The binder covers a mostly helical surface of a putative pterin-4-alpha-carbinolamine dehydratase from Amycolatopsis, where leucines and a tryptophan lie among arginines and acidic side chains. All structures and outcomes here are computed predictions, and none has been checked by experiment.

Target sequence: MPEALTDTDITRALGGLADWQGDAHRLSRTVRIPVQAHGSLIGRVQRDAAELSDHAQFERRAGELTFTVTTGCPGTVTGPDLWLAERIEAAIADLT

Starting antibody Fv: VH: EVQLVESGGGLIQPGGSLRLSCAASGFTVSDHAMSWVRQAPGKGLEWVSVILKASYLSYADSVKGRFTISRDNSKNTLYLQMSSLRAEDTAVYYCARLNSGRFDYWGQGTMVTVSS VL: DIQMTQSPFTLSASVGDRVTITCRASQSIGNSLNWYQQKPGKAPKLLIYAASSLQSGVPSRFSGSESGTDFTLTISSLQPEDFATYYCQQDLSINATFGQGTKVEIK

Co-folded model of the target and the binder:
């Protein structure tokens, strides 16, 4: 079982993930991206999350996508969630 | 131009300790996940360790508890601290940069020989 | 752990031959599969990422494909500089794993 990260771990993680925000319960990333690319980005992120047996939630707004990573209920941020965040960043870079 | 230059390899006896360095240029080391990958003479590639942009660390089971990956952002350098070295740790050690999980840039490697 | 089973271990071929190397994942990994070329005394070089995407600067005779958990690297017409060892690597897990390698030798 992946262990929940401490508040210190999260502070350190956010130092390396400048466009992310959150706390030990959840991390989120909002990106401006053309509506035409929403489906591709969502599809890629959902595929990665499913393959990792992890969860990424998303919220669409005009010209924006917000991804949220967390594990369990209630949610806590784990190492695998940080790996998924890295993959989300790579997907964003590829599509923008 | 992206470059990775490993150093610190050498001959050491079993049970010894050694620190490898990987000096990065052409990019900021903290902007990428970074890994060590090793190759025993005449053998295949074996992933050793990774440090994420988020400073999360992971290790291969074969080195867990004996090796420590770290980076010094002020020196733009990645490290691998090795301890309790064994003959089976003998290998060329490569520093590699991750791009979305693929290793897009590699150093030349530094040889570590563990022999009694 | 995700195991990568690569075949063949050694392949003899002539210049101009079509060469096919396969890699099988022990579980579903989507397209999270990369291919590398390594020449003796040199670091590996990335050829293919995301199963089928050609890395910049890599000749178009290299291609990759996937079917389920089976992945294929193809060299459409082998050139003298292509005699090397090839590795697959999964990048779905943070704990990367490599296939054992395929040495392509001159026949």
């Amino acid at each position: 079982m992946p262990e929940a990260l401490t508040d210190t771990d999260i502070t350190r993680a956010l130092g390396g993930l400048a466009d992310w925000q959150g706390d030990a319960h959840r991390l989120s990333r909002t990106v401006r991206i053309p509506v035409q690319a929403h489906g591709s980005l969502i599809g890629r992120v959902q595929r990665d999350a499913a393959e990792l047996s992890d969860h990424a939630q998303f919220e669409r707004r005009a010209g924006e996508l917000t991804f949220t990573v967390t594990t369990g209920c209630p949610g806590t941020v784990t190492g695998p969630d940080l790996w998924l965040a890295e993959r989300i960043e790579a997907a964003i870079a590829d599509l923008t | 131009e992206v470059q990775l230059v490993e150093s610190g390899g050498g001959l050491i006896q079993p049970g010894g300790s050694l620190r490898l360095s990987c000096a990065a240029s052409g990019f900021t080391v903290s902007d990428h996940a970074m890994s060590w990958v090793r190759q025993a003479p005449g053998k295949g590639l074996e992933w050793v360790s990774v440090i994420l942009k988020a400073s999360y660390l992971s290790y291969a089971d074969s080195v867990k508890g004996r090796f420590t990956i770290s980076r010094d952002n002020s020196k733009n350098t990645l490290y691998l601290q090795m301890s309790s070295l064994r003959a089976e740790d003998t290998a060329v050690y490569y520093c590699a940069r991750l791009n979305s999980g693929r290793f897009d840039y590699w150093g030349q490697g530094t040889m570590v020989t563990v022999s009694s | 752990d995700i195991q990568m089973t690569q075949s063949p271990f050694t392949l003899s071929a002539s210049v101009g031959d079509r060469v096919t190397i396969t890699c099988r994942a022990s579980q579903s990994i989507g397209n999270s599969l990369n291919w590398y070329q390594q020449k003796p005394g040199k670091a590996p070089k990335l050829l293919i990422y995301a199963a089928s995407s050609l890395q910049s600067g890599v000749p178009s005779r290299f291609s990759g494909s996937e079917s389920g958990t089976d992945f294929t690297l193809t060299i459409s017409s082998l050139q003298p500089e292509d005699f090397a060892t090839y590795y697959c690597q999964q990048d779905l897990s943070i704990n990367a794993t490599f296939g054992q390698g395929t040495k392509v030798e001159i026949k």

Binder residues carry H: or L: for the heavy or light chain, and target residues have no prefix. Numbering runs sequentially along each chain and follows no antibody scheme. Each variant is built on and compared with the current lead, initially the starting design.

The first swap is H:A54S, in CDR-H2, where the alanine rests against A13, L17 and L82. It is predicted to be neutral and is not kept. Serine holds the same neighbours and adds a backbone hydrogen bond to E86, while H:L52 loses touch with L82. The site seems to tolerate another small residue.

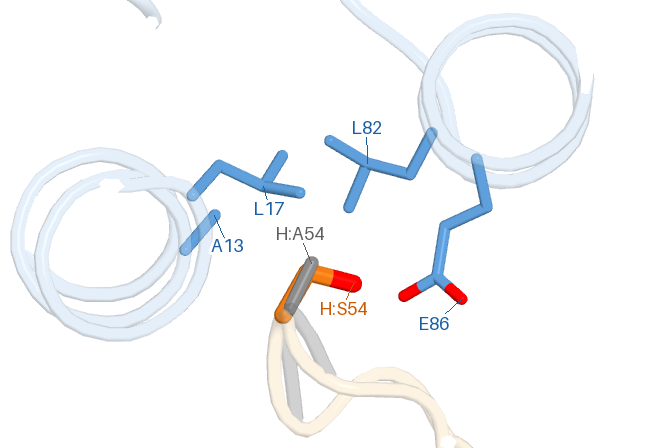
H:A54S beside A13, L17, L82 and E86, with the old side chain gray, the new one orange and target residues blue. Dashes in these pictures mark polar contacts in a single prediction; a bond that most other predictions lack is treated as absent in the text.

Next, L:G30L is paired with L:L92F. The CDR-L1 glycine grazes R47 and E51; the CDR-L3 leucine lies against E51 and L52 and makes a backbone hydrogen bond to W83. The variant ranks lower. L:L30 reaches A50, but L:F92 retains only E51, and the hydrogen bonds from L:S28 to E51 and L:S32 to R87 disappear. H:R102 also approaches the like-charged R44. These changes may outweigh a new backbone bond from H:A33 to E86.

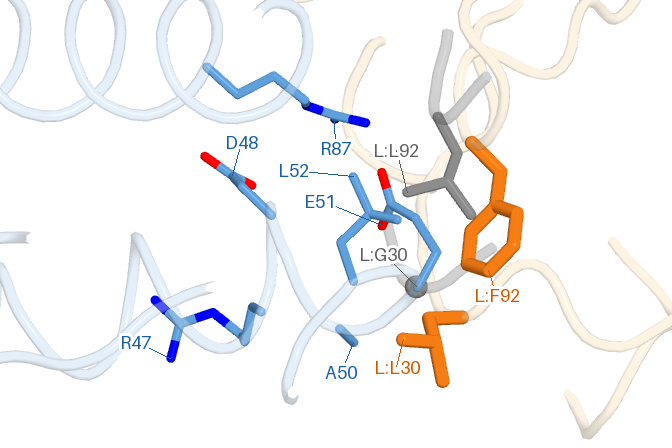
L:G30L and L:L92F with R47, A50, E51 and L52.

H:G101R and L:I94E change a CDR-H3 glycine that skims W83 and a CDR-L3 isoleucine packed against it. Together they are expected to hurt. The arginine contacts R87 and A90, bringing positive charge near R44 and R87. The glutamate stays on W83, and H:Y56 loses L5. Either charge repulsion or an acid against the aromatic ring could be responsible.

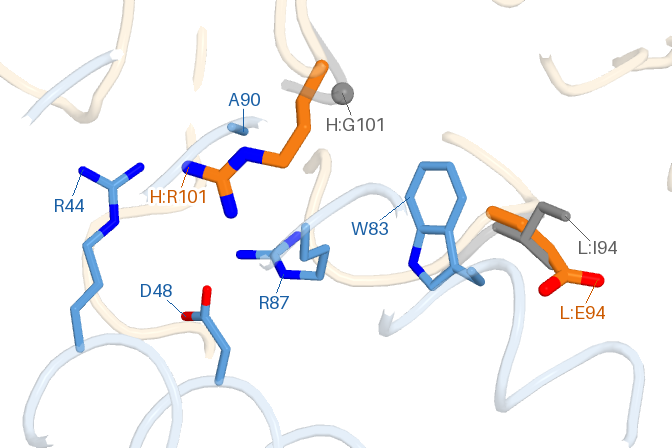
H:G101R and L:I94E with R44, W83, R87 and A90.

L:S32G removes a CDR-L1 hydroxyl at a position that hydrogen-bonds to R87. The variant ranks level with the current lead, which stays. Glycine makes no lasting target contact, suggesting that this bond contributes little.

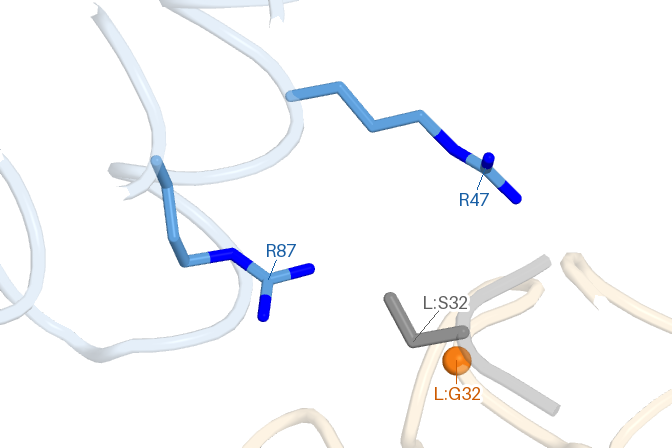
L:S32G near R47 and R87.

L:S28K replaces a CDR-L1 serine hydrogen-bonded to E51, while L:L92H replaces the leucine on E51 and L52. The pair is predicted to be neutral and is set aside. Lysine only brushes E51, and H:R102 moves near R44. Histidine loses L52 but keeps E51 and the backbone bond to W83, so leucine does not appear essential here.

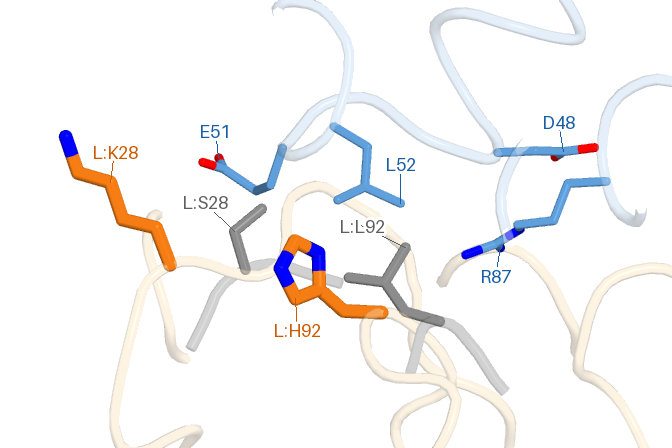
L:S28K and L:L92H with D48, E51, L52 and R87.

Another variant combines H:L52Y and H:S100V. The CDR-H2 leucine nestles against L82, W83 and E86, whereas the CDR-H3 serine hardly reaches R44 and A90. This ranks far lower. The complex cannot be modelled reliably, so there are no new contacts to interpret. Tyrosine may crowd the leucine's site, though the valine cannot be cleared of blame.

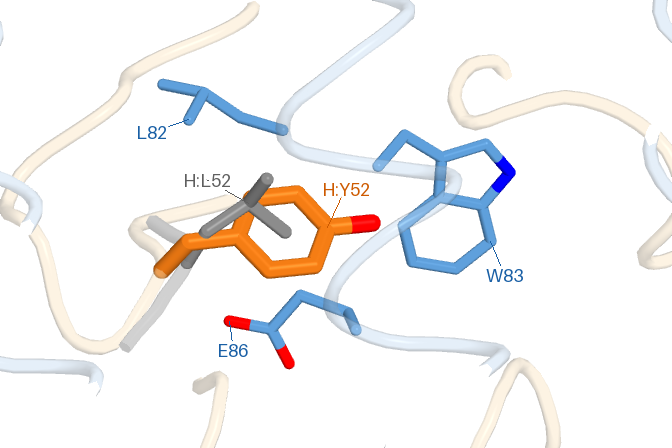
H:L52Y laid onto the earlier design's pose, with L82, W83 and E86.

H:S55K alters a CDR-H2 serine resting on R12, and H:G101D alters the glycine at the edge of W83. The combination is predicted to be deleterious. Yet H:D101 forms a salt bridge with R87, H:R102 pairs with D94, and H:S100 settles against A90. Those gains do not explain the result. Lysine beside the positive R12, or the loss of glycine's flexibility, might offset them.

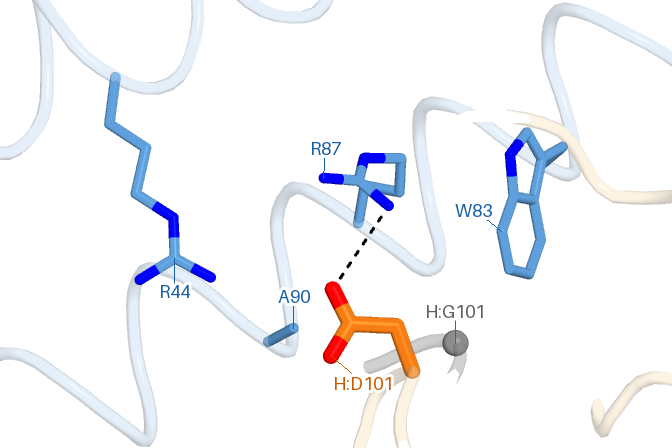
H:G101D with R44, W83, R87 and A90.

In CDR-L3, L:S93V replaces a serine with only glancing contact to W83. The ranking is essentially unchanged, and the swap is dropped. Valine merely skirts L52 and W83, probably burying too little surface to matter.

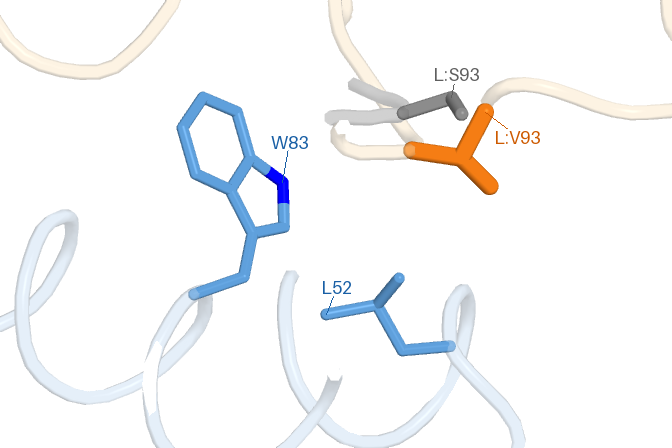
L:S93V near L52 and W83.

H:S100D returns to the CDR-H3 serine on the fringe of R44 and A90. The swap is expected to help, and this variant becomes the current lead. Aspartate forms salt bridges with R44 and R87 and sits against A90. Matching the arginines' charge apparently outweighs both the nearby acidic D94 and the loss of the bond from L:S32 to R87.

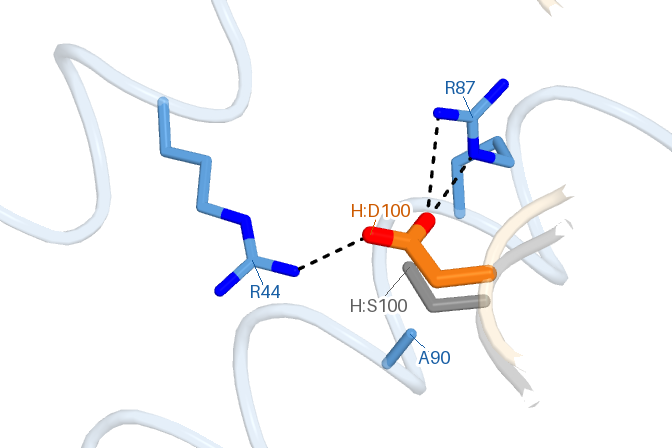
H:S100D with R44, R87 and A90.

On that background, H:L52P replaces the leucine lying across L82, W83 and E86. It is predicted to be strongly deleterious. Proline retains just a faint contact with E86, H:K53 loses its packing and backbone bond there, and H:A54 trades L82 for E86. H:S55 picks up L82 and the G79 backbone. Proline likely both removes hydrophobic packing and reshapes the loop.

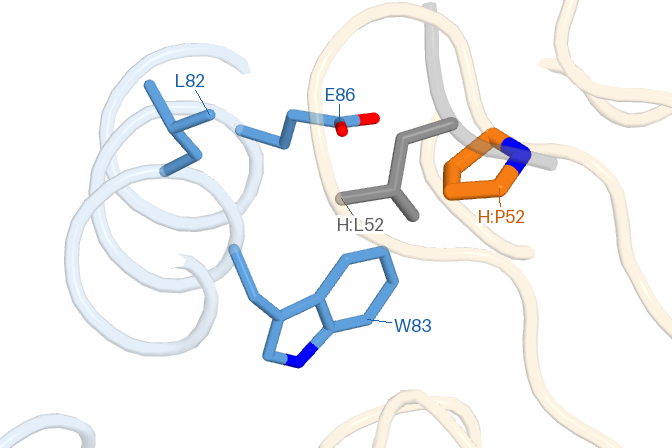
H:L52P with L82, W83 and E86.

H:A54L comes with L:L92K. In the current lead, the alanine touches A13, L17 and L82 and has a backbone bond to E86; the leucine meets E51, L52 and W83. The variant ranks much lower. Both positions keep their partners, H:L54 adds packing on E86, and L:K92 bonds to the D48 backbone. However, H:K53 shifts its packing from E86 to L17, and H:S55 leaves R12. Extra bulk may displace CDR-H2, although the lysine's share is unknown.

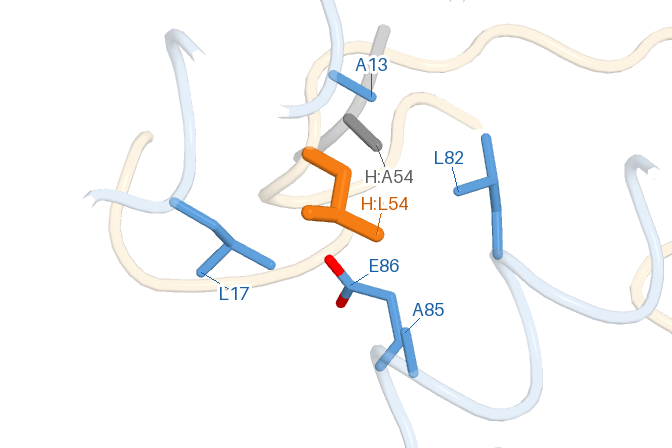
H:A54L among A13, L17, L82, A85 and E86.

H:A54W alone changes the same alanine between A13, L17 and L82. It is expected to hurt badly. No dependable binding arrangement emerges. Together with the serine and leucine variants, this suggests room for only a small side chain.

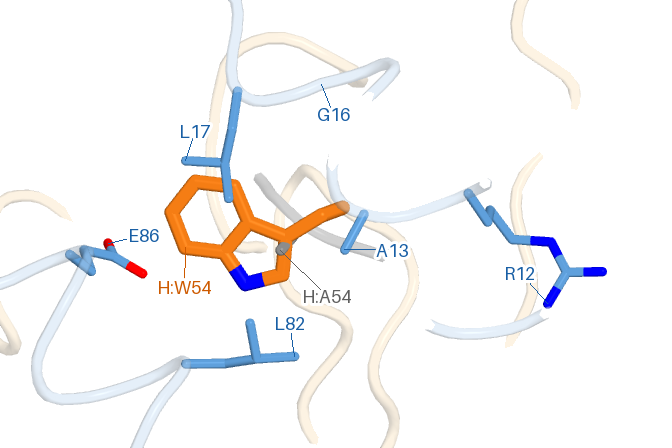
H:A54W with A13, G16, L17, L82 and E86.

H:K53I and H:N99Y are tried together. The CDR-H2 lysine leans on E86 and makes a backbone bond to it, while the CDR-H3 asparagine has no persistent partner. The variant ranks higher, and both swaps join H:S100D in the current lead. Isoleucine preserves the E86 contacts and adds G16. Tyrosine lies against A90 and D94, hydrogen-bonding to D94 and the A90 backbone. Either extension of the interface could account for the gain.

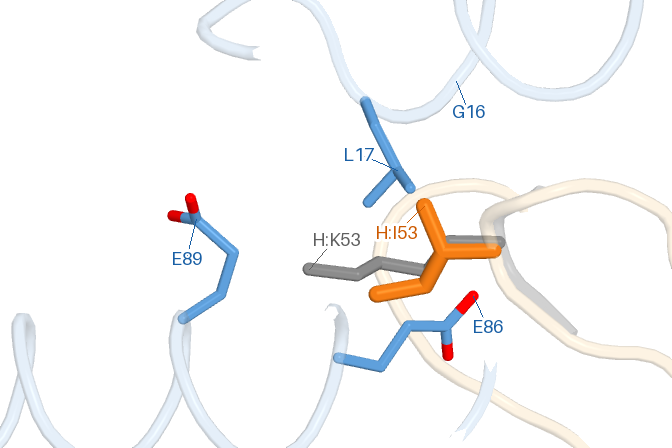
H:K53I with G16, L17, E86 and E89.

H:A54P changes the alanine whose backbone bonds to E86, and L:S32D changes a serine that now only grazes D48. The prediction is strongly deleterious. Proline keeps the local packing but, having no amide hydrogen, loses that bond, and H:I53 loses G16. Aspartate bridges to R87 while sitting near the acidic D48. A disturbed loop and charge repulsion are both plausible causes.

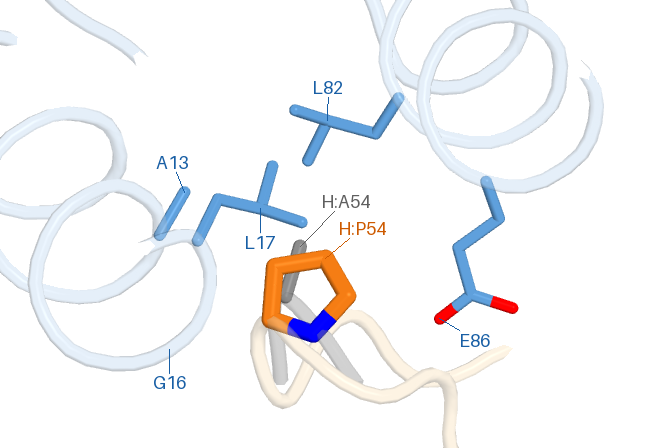
H:A54P with A13, G16, L17, L82 and E86.

H:Y56R replaces the CDR-H2 tyrosine covering L5, G79 and L82. It ranks far below the current lead. The binder's placement becomes uncertain, perhaps because a flexible, charged side chain is a poor substitute for a ring on this nonpolar patch.

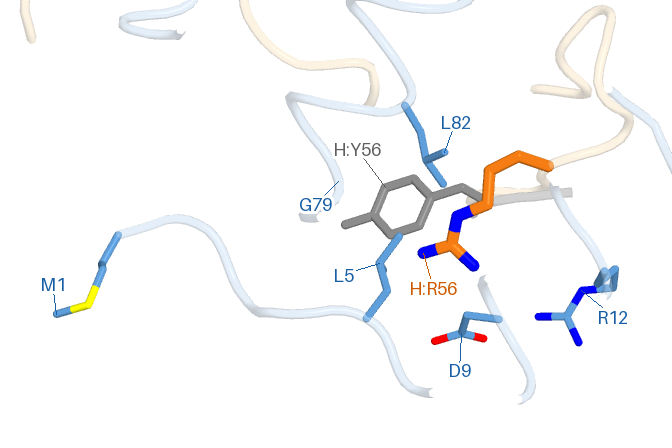
H:Y56R with L5, D9, R12, G79 and L82.

H:I53Y and L:I94L exchange the isoleucine on G16 and E86 and the one on W83. The pair is expected to hurt substantially. With no trustworthy model of the complex, contacts cannot show whether tyrosine's bulk or leucine's different branching is at fault.

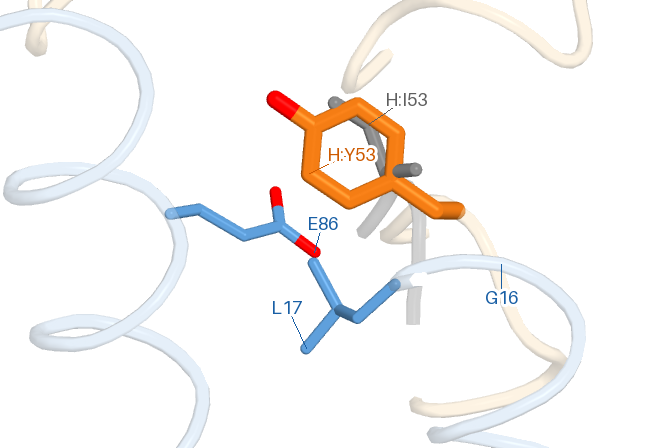
H:I53Y superimposed on the earlier design's pose, with G16, L17 and E86.

The best design overall carries H:K53I, H:N99Y and H:S100D. It ranks higher than the start, and its interface is modelled with confidence.

Final sequence: VH: EVQLVESGGGLIQPGGSLRLSCAASGFTVSDHAMSWVRQAPGKGLEWVSVILIASYLSYADSVKGRFTISRDNSKNTLYLQMSSLRAEDTAVYYCARLYDGRFDYWGQGTMVTVSS VL: DIQMTQSPFTLSASVGDRVTITCRASQSIGNSLNWYQQKPGKAPKLLIYAASSLQSGVPSRFSGSESGTDFTLTISSLQPEDFATYYCQQDLSINATFGQGTKVEIK

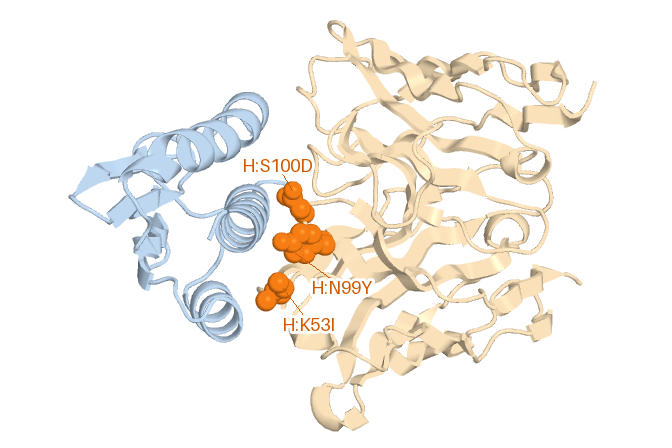
The whole final complex, with the target pale blue, the binder pale orange and side chains that differ from the start as orange spheres.

Against this target, the predictions favor a closely fitted CDR-H2: leucine at H:52 against L82 and W83, a small residue at H:54 among A13, L17 and L82, and tyrosine at H:56 over L5 and G79, with backbone bonds to E86 intact. In CDR-H3, they favor aspartate at H:100 to pair with R44 and R87. Isoleucine at H:53 and tyrosine at H:99 are favored as a pair, extending contact to G16, A90 and D94. Hydrophobic H:L98 and L:I94 cover W83, while L:D91 pairs with R87 and the L:92 backbone bonds to W83, though none of these is tested alone.

L:28, L:32 and L:93 tolerate some change without predicted gain. The predictions argue against bulk at H:54, proline at H:52 and arginine at H:56. Paired swaps also cast doubt on proline at H:54, tyrosine at H:52 or H:53, and either charge at H:101. An added salt bridge to R87 does not guarantee a higher rank, so the acid's position and the fit of the other loops both appear to matter.